# Nanobody replacements against a DUF5082 domain-containing protein

The target is a DUF5082 domain-containing protein.

Target sequence: MTEKELLLRHSALIVKDLFKSLNTVVNKYYKFSDTSYKSEVGTSQYWKSVAGMEQMQLEIEQLLEQLKAMDEITNWNSKLHQDRYKFVEKYSEILTRYEEWEQW

Starting nanobody, numbered sequentially rather than by an antibody scheme: QVQLQESGGGLEQPGGSLRLSCATSGVNIFRNLMGWYRQAPGKQRELVATFGLGDKIRYADFVEGRFTISRDNAKNTVYLQMNGLRPEDTAVYYCHALAQPYGSRRFGDYWGQGTQVTVSS

The two are predicted to dock like this:
């Protein structure tokens, strides 16, 4: 296996793990949003859930920056593009709600 | 600056219908949680209907299928269609947003001024 082939294989594994992390964080965001939606406005539970939503948004942004950097390094191979497309399709509703996301 | 302005309230007979509107500015109504609350004199403000994420809609039990919440992206407006009105629906109806204003990642609670709905025989 050539050095190039090893680099591409390693990069694909990193990207796969980033998508797994992104899926986890987005699911946590939905859970916090659901808790706030079901809580009485102004209560401690409500505000804790809102804080969780803000934190998950920050983590989503950080993971997207890492994915963008990996895309630039790997010259966006077909496997990475398929994984990105599947993620965007699955979470299109929440993703289109954030302006920064739409530009990616 | 987030602005929410309710309209469409008024006086109606039991069994009648009203459509409330909440015009919004400074917020993306599809990126945030939007809903309707009401407050009758001497009572606490209570949930009527909300949009959650993932196309989820929640109605209070007392709605009993009589009200429908909807929204229109082109008009930045959230609606509450109220059918089968009853005297106990008499209240000031408030639009609510759990929202991030344009240019901010911080969520805040935003309320309109309210629109009076009165149902009497």
């Amino acid at each position: 296996m050539t050095e190039k082939e090893l680099l591409l294989r390693h990069s694909a594994l990193i990207v796969k793990d980033l998508f797994k992390s992104l899926n986890t964080v987005v699911n946590k965001y939905y859970k916090f949003s659901d808790t706030s939606y079901k809580s009485e406005v102004g209560t401690s539970q409500y505000w804790k859930s809102v804080a969780g939503m803000e934190q998950m948004q920050l983590e989503i942004e950080q993971l997207l920056e890492q994915l963008k950097a990996m895309d630039e390094i790997t010259n966006w191979n077909s496997k990475l593009h398929q994984d990105r497309y599947k993620f965007v399709e699955k979470y299109s509703e929440i993703l289109t709600r954030y302006e920064e996301w739409e530009q990616w | 600056q987030v602005q929410l302005q309710e309209s469409g309230g008024g006086l109606e007979q039991p069994g009648g219908s009203l459509r409330l509107s909440c015009a919004t500015s400074g917020v993306n109504i599809f990126r945030n949680l939007m809903g309707w609350y009401r407050q009758a004199p001497g009572k606490q403000r209570e949930l009527v209907a909300t949009f959650g994420l993932g196309d989820k809609i929640r109605y209070a039990d007392f709605v009993e299928g009589r009200f429908t919440i909807s929204r229109d992206n082109a008009k930045n407006t959230v609606y509450l269609q109220m059918n089968g009105l009853r005297p106990e629906d008499t209240a000031v109806y408030y639009c609510h947003a759990l929202a991030q204003p344009y240019g901010s990642r911080r969520f805040g609670d935003y309320w309109g001024q309210g629109t009076q709905v009165t149902v009497s025989s």

All structures and binding outcomes here are predictions from computed models of the interface, not measurements.

## 1. D109E

The first mutant lengthened D109, in the nanobody's CDR3, to glutamate. In the starting design, which served as the first reference, the aspartate hydrogen-bonded to target Y46 and lay against both Y46 and W47.

The modelled interaction became much weaker, and the mutant could not be placed reliably on the target. The charge was unchanged, so the extra methylene may have carried the carboxylate beyond the spot where it could meet the tyrosine.

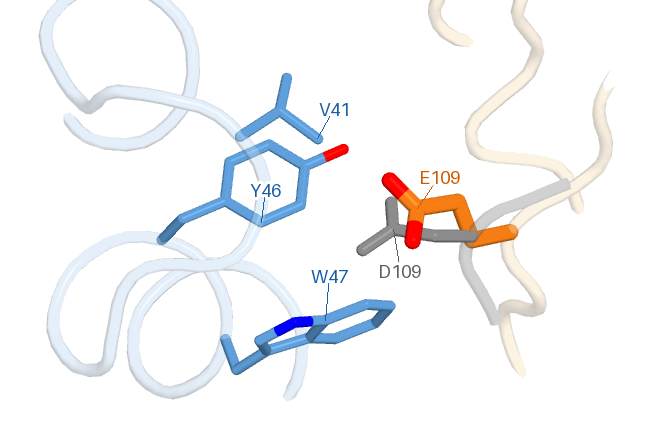
D109E beside target V41, Y46 and W47, with the old side chain in gray, the new one in orange and target residues in blue. In every panel, a dashed line is a polar contact in that particular model; some don't hold up in repeat predictions, and the text doesn't count them.

## 2. H96N + F107Y

Both replacements were in CDR3. H96 only grazed target V41 and Y46, whereas F107 rested on the helical target residues V50, M53, E54 and Q57, with its backbone hydrogen-bonded to E54.

No dependable binding pose emerged, and the modelled interaction was far weaker. An added hydroxyl could be hard to accommodate where the phenyl ring fitted, but the loss of the histidine may also have mattered.

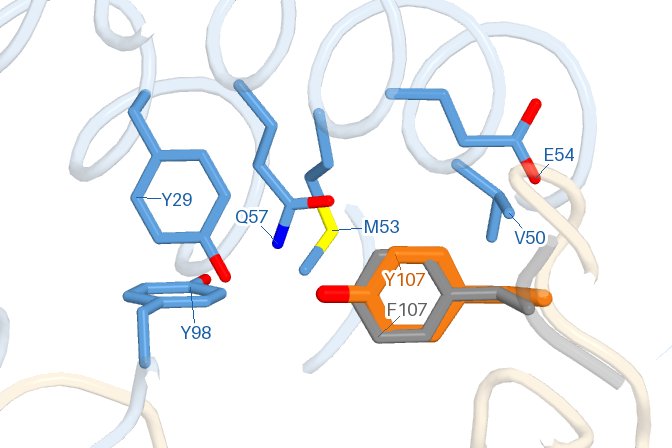
F107Y, overlaid on the earlier design's pose, with target V50, M53, E54 and Q57.

## 3. K56G

K56 in CDR2, which made only marginal contact with target Y37, was replaced by glycine.

The modelled interaction stayed about as strong, and the reference was retained. The glycine still brushed Y37. Elsewhere, nanobody R31, R105 and F107 no longer packed against target R97, E61 and Q57, respectively. The lysine side chain apparently contributed little in this design.

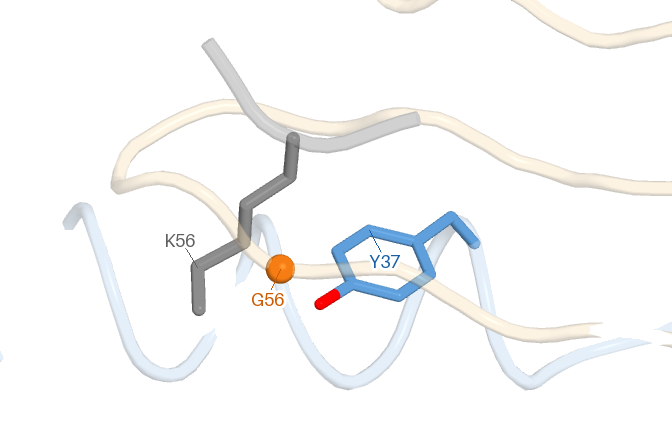
K56G next to target Y37.

## 4. L53G + D109S

This mutant shortened two side chains. L53 in CDR2 had nestled against target Y29, Y30 and S33, while D109 in CDR3 had contacted target Y46 and W47, hydrogen-bonding to the former.

Together they weakened the modelled interaction sharply and left the binding position uncertain. Glycine offers no side chain to cover the tyrosines, and serine lacks the reach and charge of aspartate. Either loss could have been responsible.

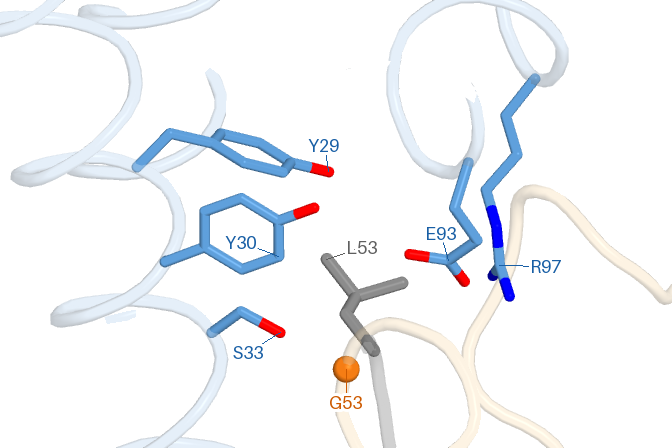
L53G, superimposed on the earlier design's pose, near target Y29, Y30 and S33.

## 5. R105M

Methionine replaced R105 in CDR3, where the arginine had lain against target E61 and formed a salt bridge with it.

The modelled interaction grew stronger, and this mutant became the reference. M105 packed against target Q57, E61 and T96, although nanobody R31 lost its contact with target R97. An exposed salt bridge often gains little over leaving both charges in water, so a flexible, nonpolar side chain may have made better use of this surface.

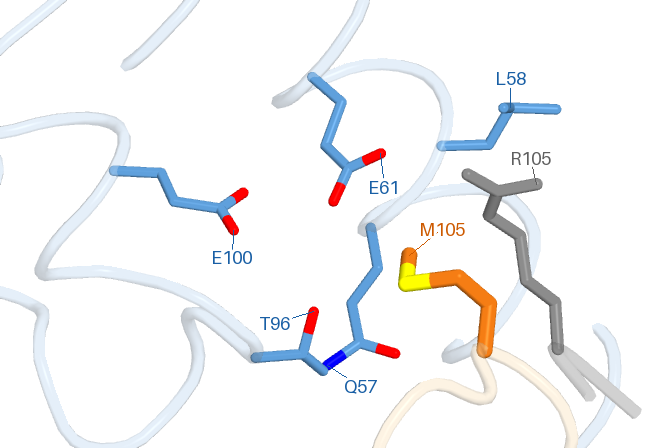
R105M among target Q57, L58, E61 and T96.

## 6. I29V

I29 in CDR1 had no persistent contact with the target. The replacement trimmed it by one methyl group, to valine.

There was no appreciable change in the modelled interaction, so the reference kept its isoleucine. Valine also stayed clear of the target, and a conservative change away from the interface probably had little to disturb.

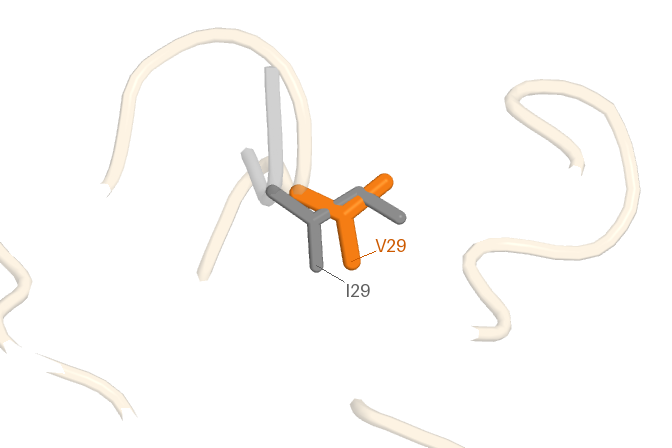
I29V, with no target residue close enough to be drawn.

## 7. L98K + F107V

Two hydrophobic CDR3 residues were changed together. L98 had sat against target Y46 and V50, and F107 had covered target V50, M53 and E54 while bonding to E54 through its backbone.

The modelled interaction fell steeply, with no convincing arrangement of the complex. Lysine would bring a charge to a largely nonpolar patch, and valine would fill much less space than the ring. Both were plausible causes, and this mutant did not separate them.

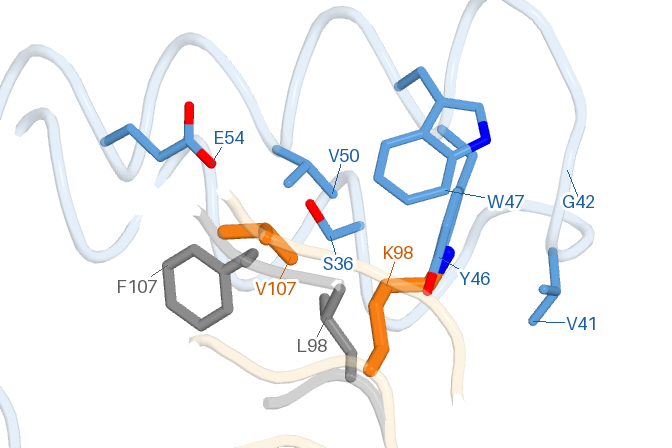
L98K + F107V, laid over the earlier design's pose, with target Y46, V50 and E54 among the residues shown.

## 8. R31F

In the reference, R31 of CDR1 hydrogen-bonded to the backbone of target S92 and leaned on target E93. It was replaced by phenylalanine.

A much weaker modelled interaction resulted, and the nanobody had no well-defined pose. One possible reason is that a broad, rigid ring fitted poorly against this polar stretch of the target, where arginine could bend to fit.

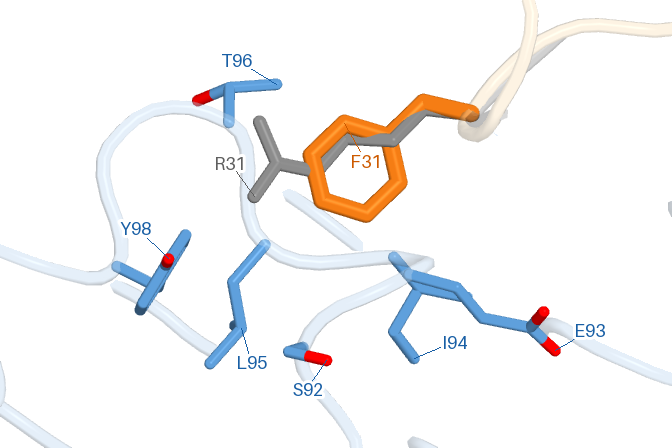
R31F, overlaid on the earlier design's pose, beside target S92, E93 and I94.

## 9. F107N

Here F107 alone was replaced, by asparagine. Its ring had lain across target V50, M53 and E54, and its backbone had bonded to E54.

The modelled interaction was greatly weakened, and no trustworthy pose was found. A small polar amide was probably a poor substitute for a ring that shielded valine and methionine side chains from water.

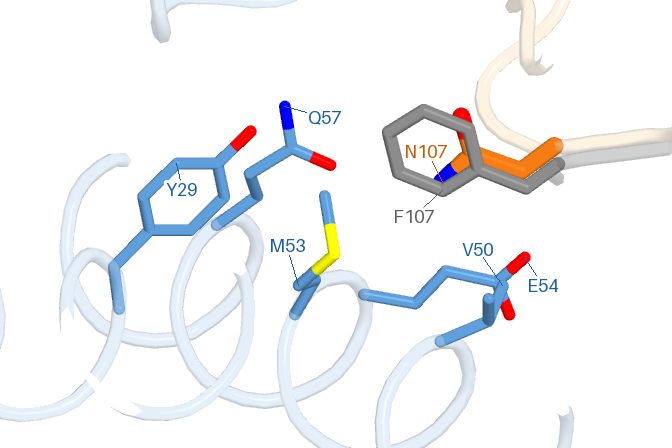
F107N facing target V50, M53, E54 and Q57.

## 10. L98I

L98, the CDR3 residue in contact with target Y46 and V50, was exchanged for its isomer isoleucine.

Despite the matching size and hydrophobicity, the modelled interaction became far weaker and the placement unreliable. Isoleucine branches closer to the backbone, which may have spoiled the fit or shifted the loop. The site seemed to depend on shape as well as on nonpolar character.

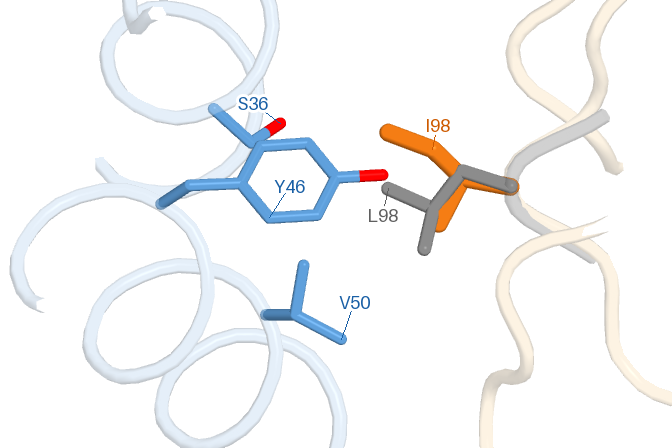
L98I with target S36, Y46 and V50.

## 11. F30L

This mutant put leucine in place of F30, a CDR1 residue that rested against target E93.

The strength of the modelled interaction was essentially unchanged, and the replacement was not carried forward. L30 made the same contact with E93, which suggested that the position did not need an aromatic ring.

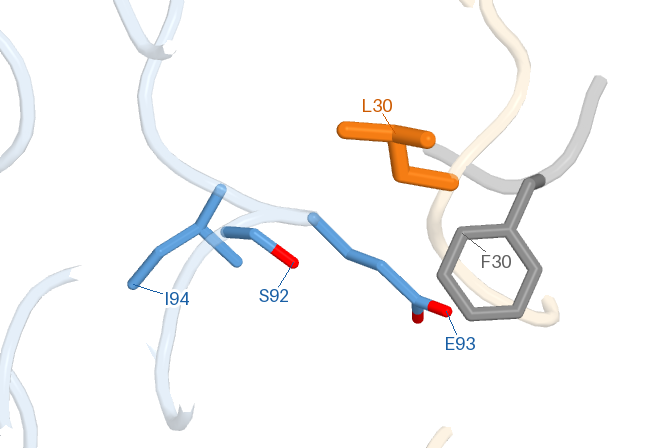
F30L near target S92, E93 and I94.

## 12. G52L

G52 in CDR2 lay just within reach of target Y37. Replacing it with leucine added a sizeable nonpolar side chain.

The modelled interaction weakened markedly. L52 did pack against Y37, but nanobody R58 lost its hydrogen bond to that tyrosine's backbone, and nanobody M105 came away from target Q57 and E61. The added bulk probably displaced the nanobody, costing more than the new contact supplied.

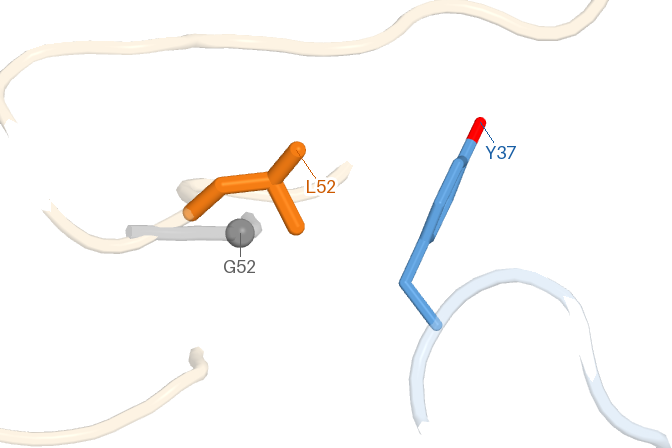
G52L alongside target Y37.

## 13. F107L

Leucine was tried at CDR3 position 107, where phenylalanine contacted target V50, M53 and E54 and made a backbone hydrogen bond to E54.

This gave a far weaker modelled interaction. Yet L107 kept those contacts, including the hydrogen bond, and nanobody L98 gained one with target M53. The contacts therefore did not explain the drop, though leucine may have covered the same residues less fully than a flat ring.

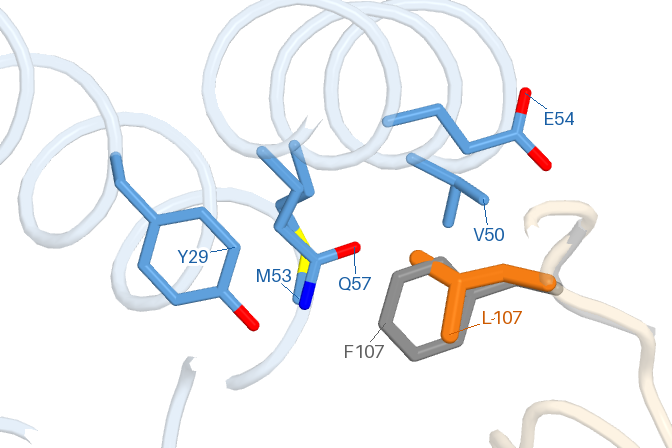
F107L against target V50, M53, E54 and Q57.

## 14. G52D

The CDR2 glycine at position 52, in slight contact with target Y37, was next replaced by aspartate.

The modelled interaction was much weaker, and the complex had no reliable geometry. With both a nonpolar and a charged side chain faring badly, the simplest inference was that the position had little spare room or needed the backbone freedom of glycine.

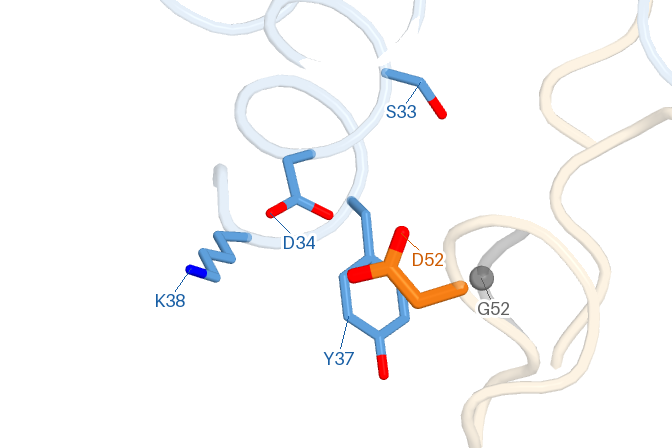
G52D, superimposed on the earlier design's pose, with target S33, D34, Y37 and K38.

## 15. R31I + Y102R

In CDR1, R31 had hydrogen-bonded to the backbone of target S92 and touched target E93. In CDR3, Y102 had no lasting target contact. They became isoleucine and arginine, respectively.

The pair strengthened the modelled interaction and was adopted into the reference. Neither new residue made steady contact with the target. Instead, nanobody N32 gained hydrogen bonds to target S33 and S36, and nanobody F30 reached target T96, while M105 lost its packing on target Q57, E61 and T96.

The benefit may have come from the loops settling differently, and it could not be assigned to either replacement. The result did suggest that R31F had suffered from more than the loss of arginine.

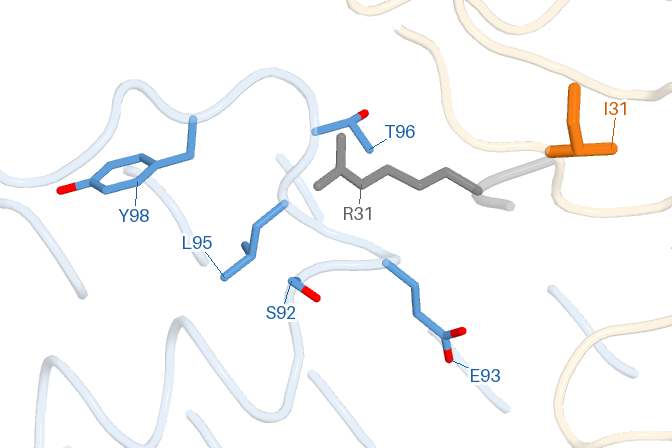
R31I near target S92, E93, L95 and T96.

## 16. F107I

Isoleucine replaced F107, whose contacts in the updated reference were still target V50, M53 and E54, including the backbone hydrogen bond to E54.

The modelled interaction dropped heavily, and no credible pose was obtained. As with leucine, being hydrophobic was not enough. The breadth and flatness of the phenyl ring probably mattered at this part of the helix.

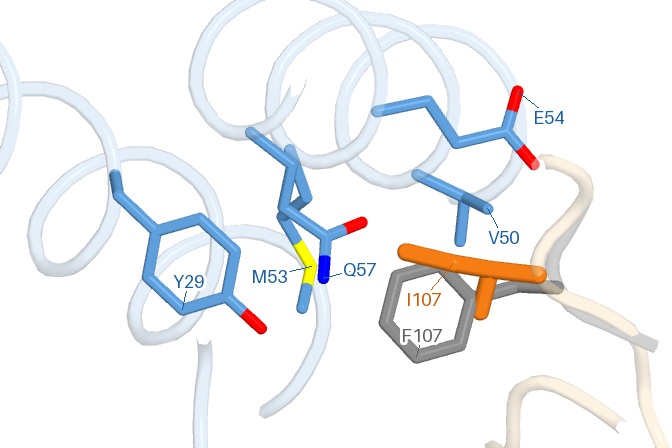
F107I beside target V50, M53, E54 and Q57.

## 17. L33N

L33 in CDR1 packed against target Y37. It was replaced by asparagine, which is similar in size but polar.

A stronger modelled interaction made this mutant the new reference. N33 kept the contact with target Y37 and added a hydrogen bond to target S36. Nanobody N32 gained a hydrogen bond to target Y29, R58 gained one to the backbone of target K38, and the nanobody's own framework Y37 met target V41. Nanobody F30, M105 and D109 lost contact with target T96, R97 and W47, respectively.

The amide probably suited the site because it could pair with the serine hydroxyl while still lying against the tyrosine.

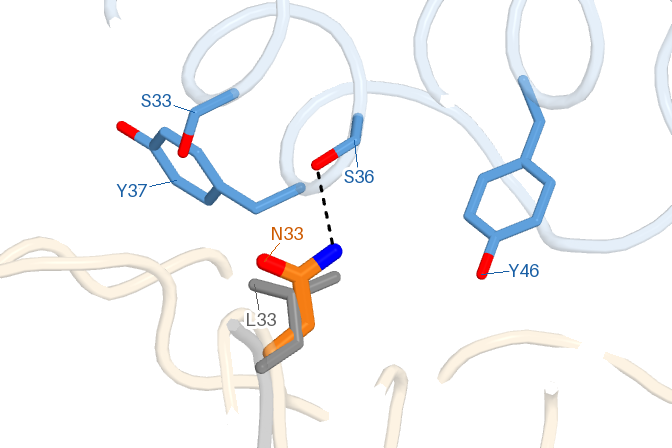
L33N with target S33, S36, Y37 and Y46.

## 18. N33A + K56I

N33 in CDR1 hydrogen-bonded to target S36, and K56 in CDR2 by now formed a salt bridge with target D34. Both also packed against target Y37. They were replaced by alanine and isoleucine.

The modelled interaction got weaker, so neither was kept. A33 only skimmed Y37, I56 still rested on it, and both polar links were gone. Those losses were the likely cause, but their shares were unclear. K56G had been neutral, though in a design without the D34 salt bridge.

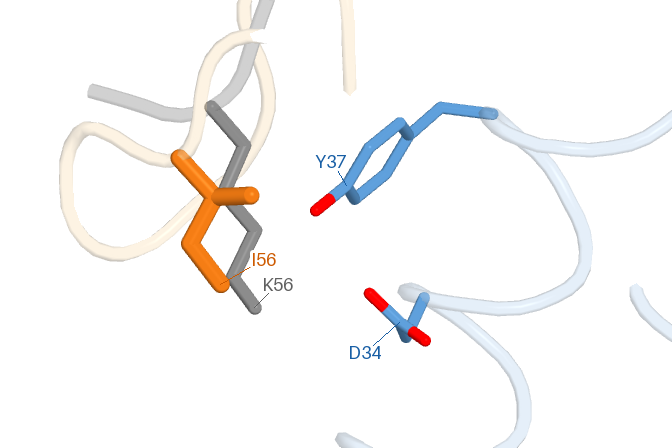
K56I next to target D34 and Y37.

## 19. G103P + R106G

These replacements both lay in CDR3. G103 shared a backbone-to-backbone hydrogen bond with target T96, and R106 formed a salt bridge with target E54.

The mutant had a weaker modelled interaction than the reference and was not kept. P103 packed against T96 without the hydrogen bond, G106 hardly reached E54, and nanobody M105 lost contact with target L58. Proline stiffens a loop and has no backbone NH to donate, while glycine cannot pair with a carboxylate as arginine does. Either could account for the decline.

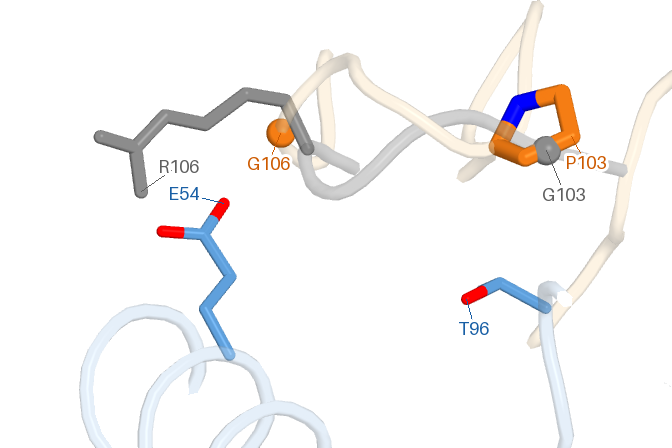
G103P + R106G with target E54 and T96.

## The resulting design

The best design overall was mutant 17, carrying R31I + L33N + Y102R + R105M. Its modelled interaction was much stronger than that of the starting nanobody, and its interface was predicted with moderate confidence.

Final sequence: QVQLQESGGGLEQPGGSLRLSCATSGVNIFINNMGWYRQAPGKQRELVATFGLGDKIRYADFVEGRFTISRDNAKNTVYLQMNGLRPEDTAVYYCHALAQPRGSMRFGDYWGQGTQVTVSS

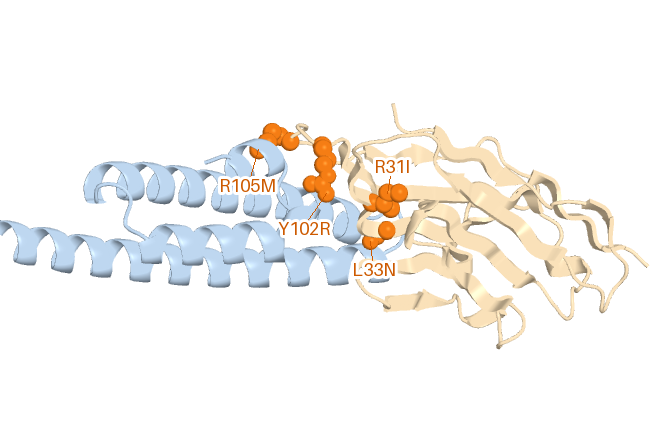
The whole final complex, with the target in pale blue, the nanobody in pale orange and the side chains that differ from the start as orange spheres.

## What the target wants from a binder

The predictions favored a closely fitted CDR3 over target Y46, V50, M53, E54 and Q57. That meant phenylalanine at nanobody position 107, leucine at 98 and aspartate at 109, hydrogen-bonded to target Y46. Even the conservative replacements F107L, L98I and D109E greatly weakened the modelled interaction. At nanobody position 105, which ended up against target L58 and T96, methionine was preferred to arginine.

Along target Y29, S33, S36 and Y37, the models favored small hydrogen-bonding side chains, supplied by nanobody N32 and N33, with glycine left at position 52. Nanobody L53 on target Y30, the K56 and R106 salt bridges to target D34 and E54, and the G103 backbone bond to target T96 also looked worth preserving, although the mutants that lost them each carried two replacements. I31 and R102 were favored as a pair, with R102 bonding to the backbone of target S92 in the final model. Nanobody positions 29 and 30 tolerated modest hydrophobic changes.

The predictions argued against adding a side chain at nanobody position 52, placing phenylalanine at 31, or altering the size and shape of the side chains at 98, 107 and 109.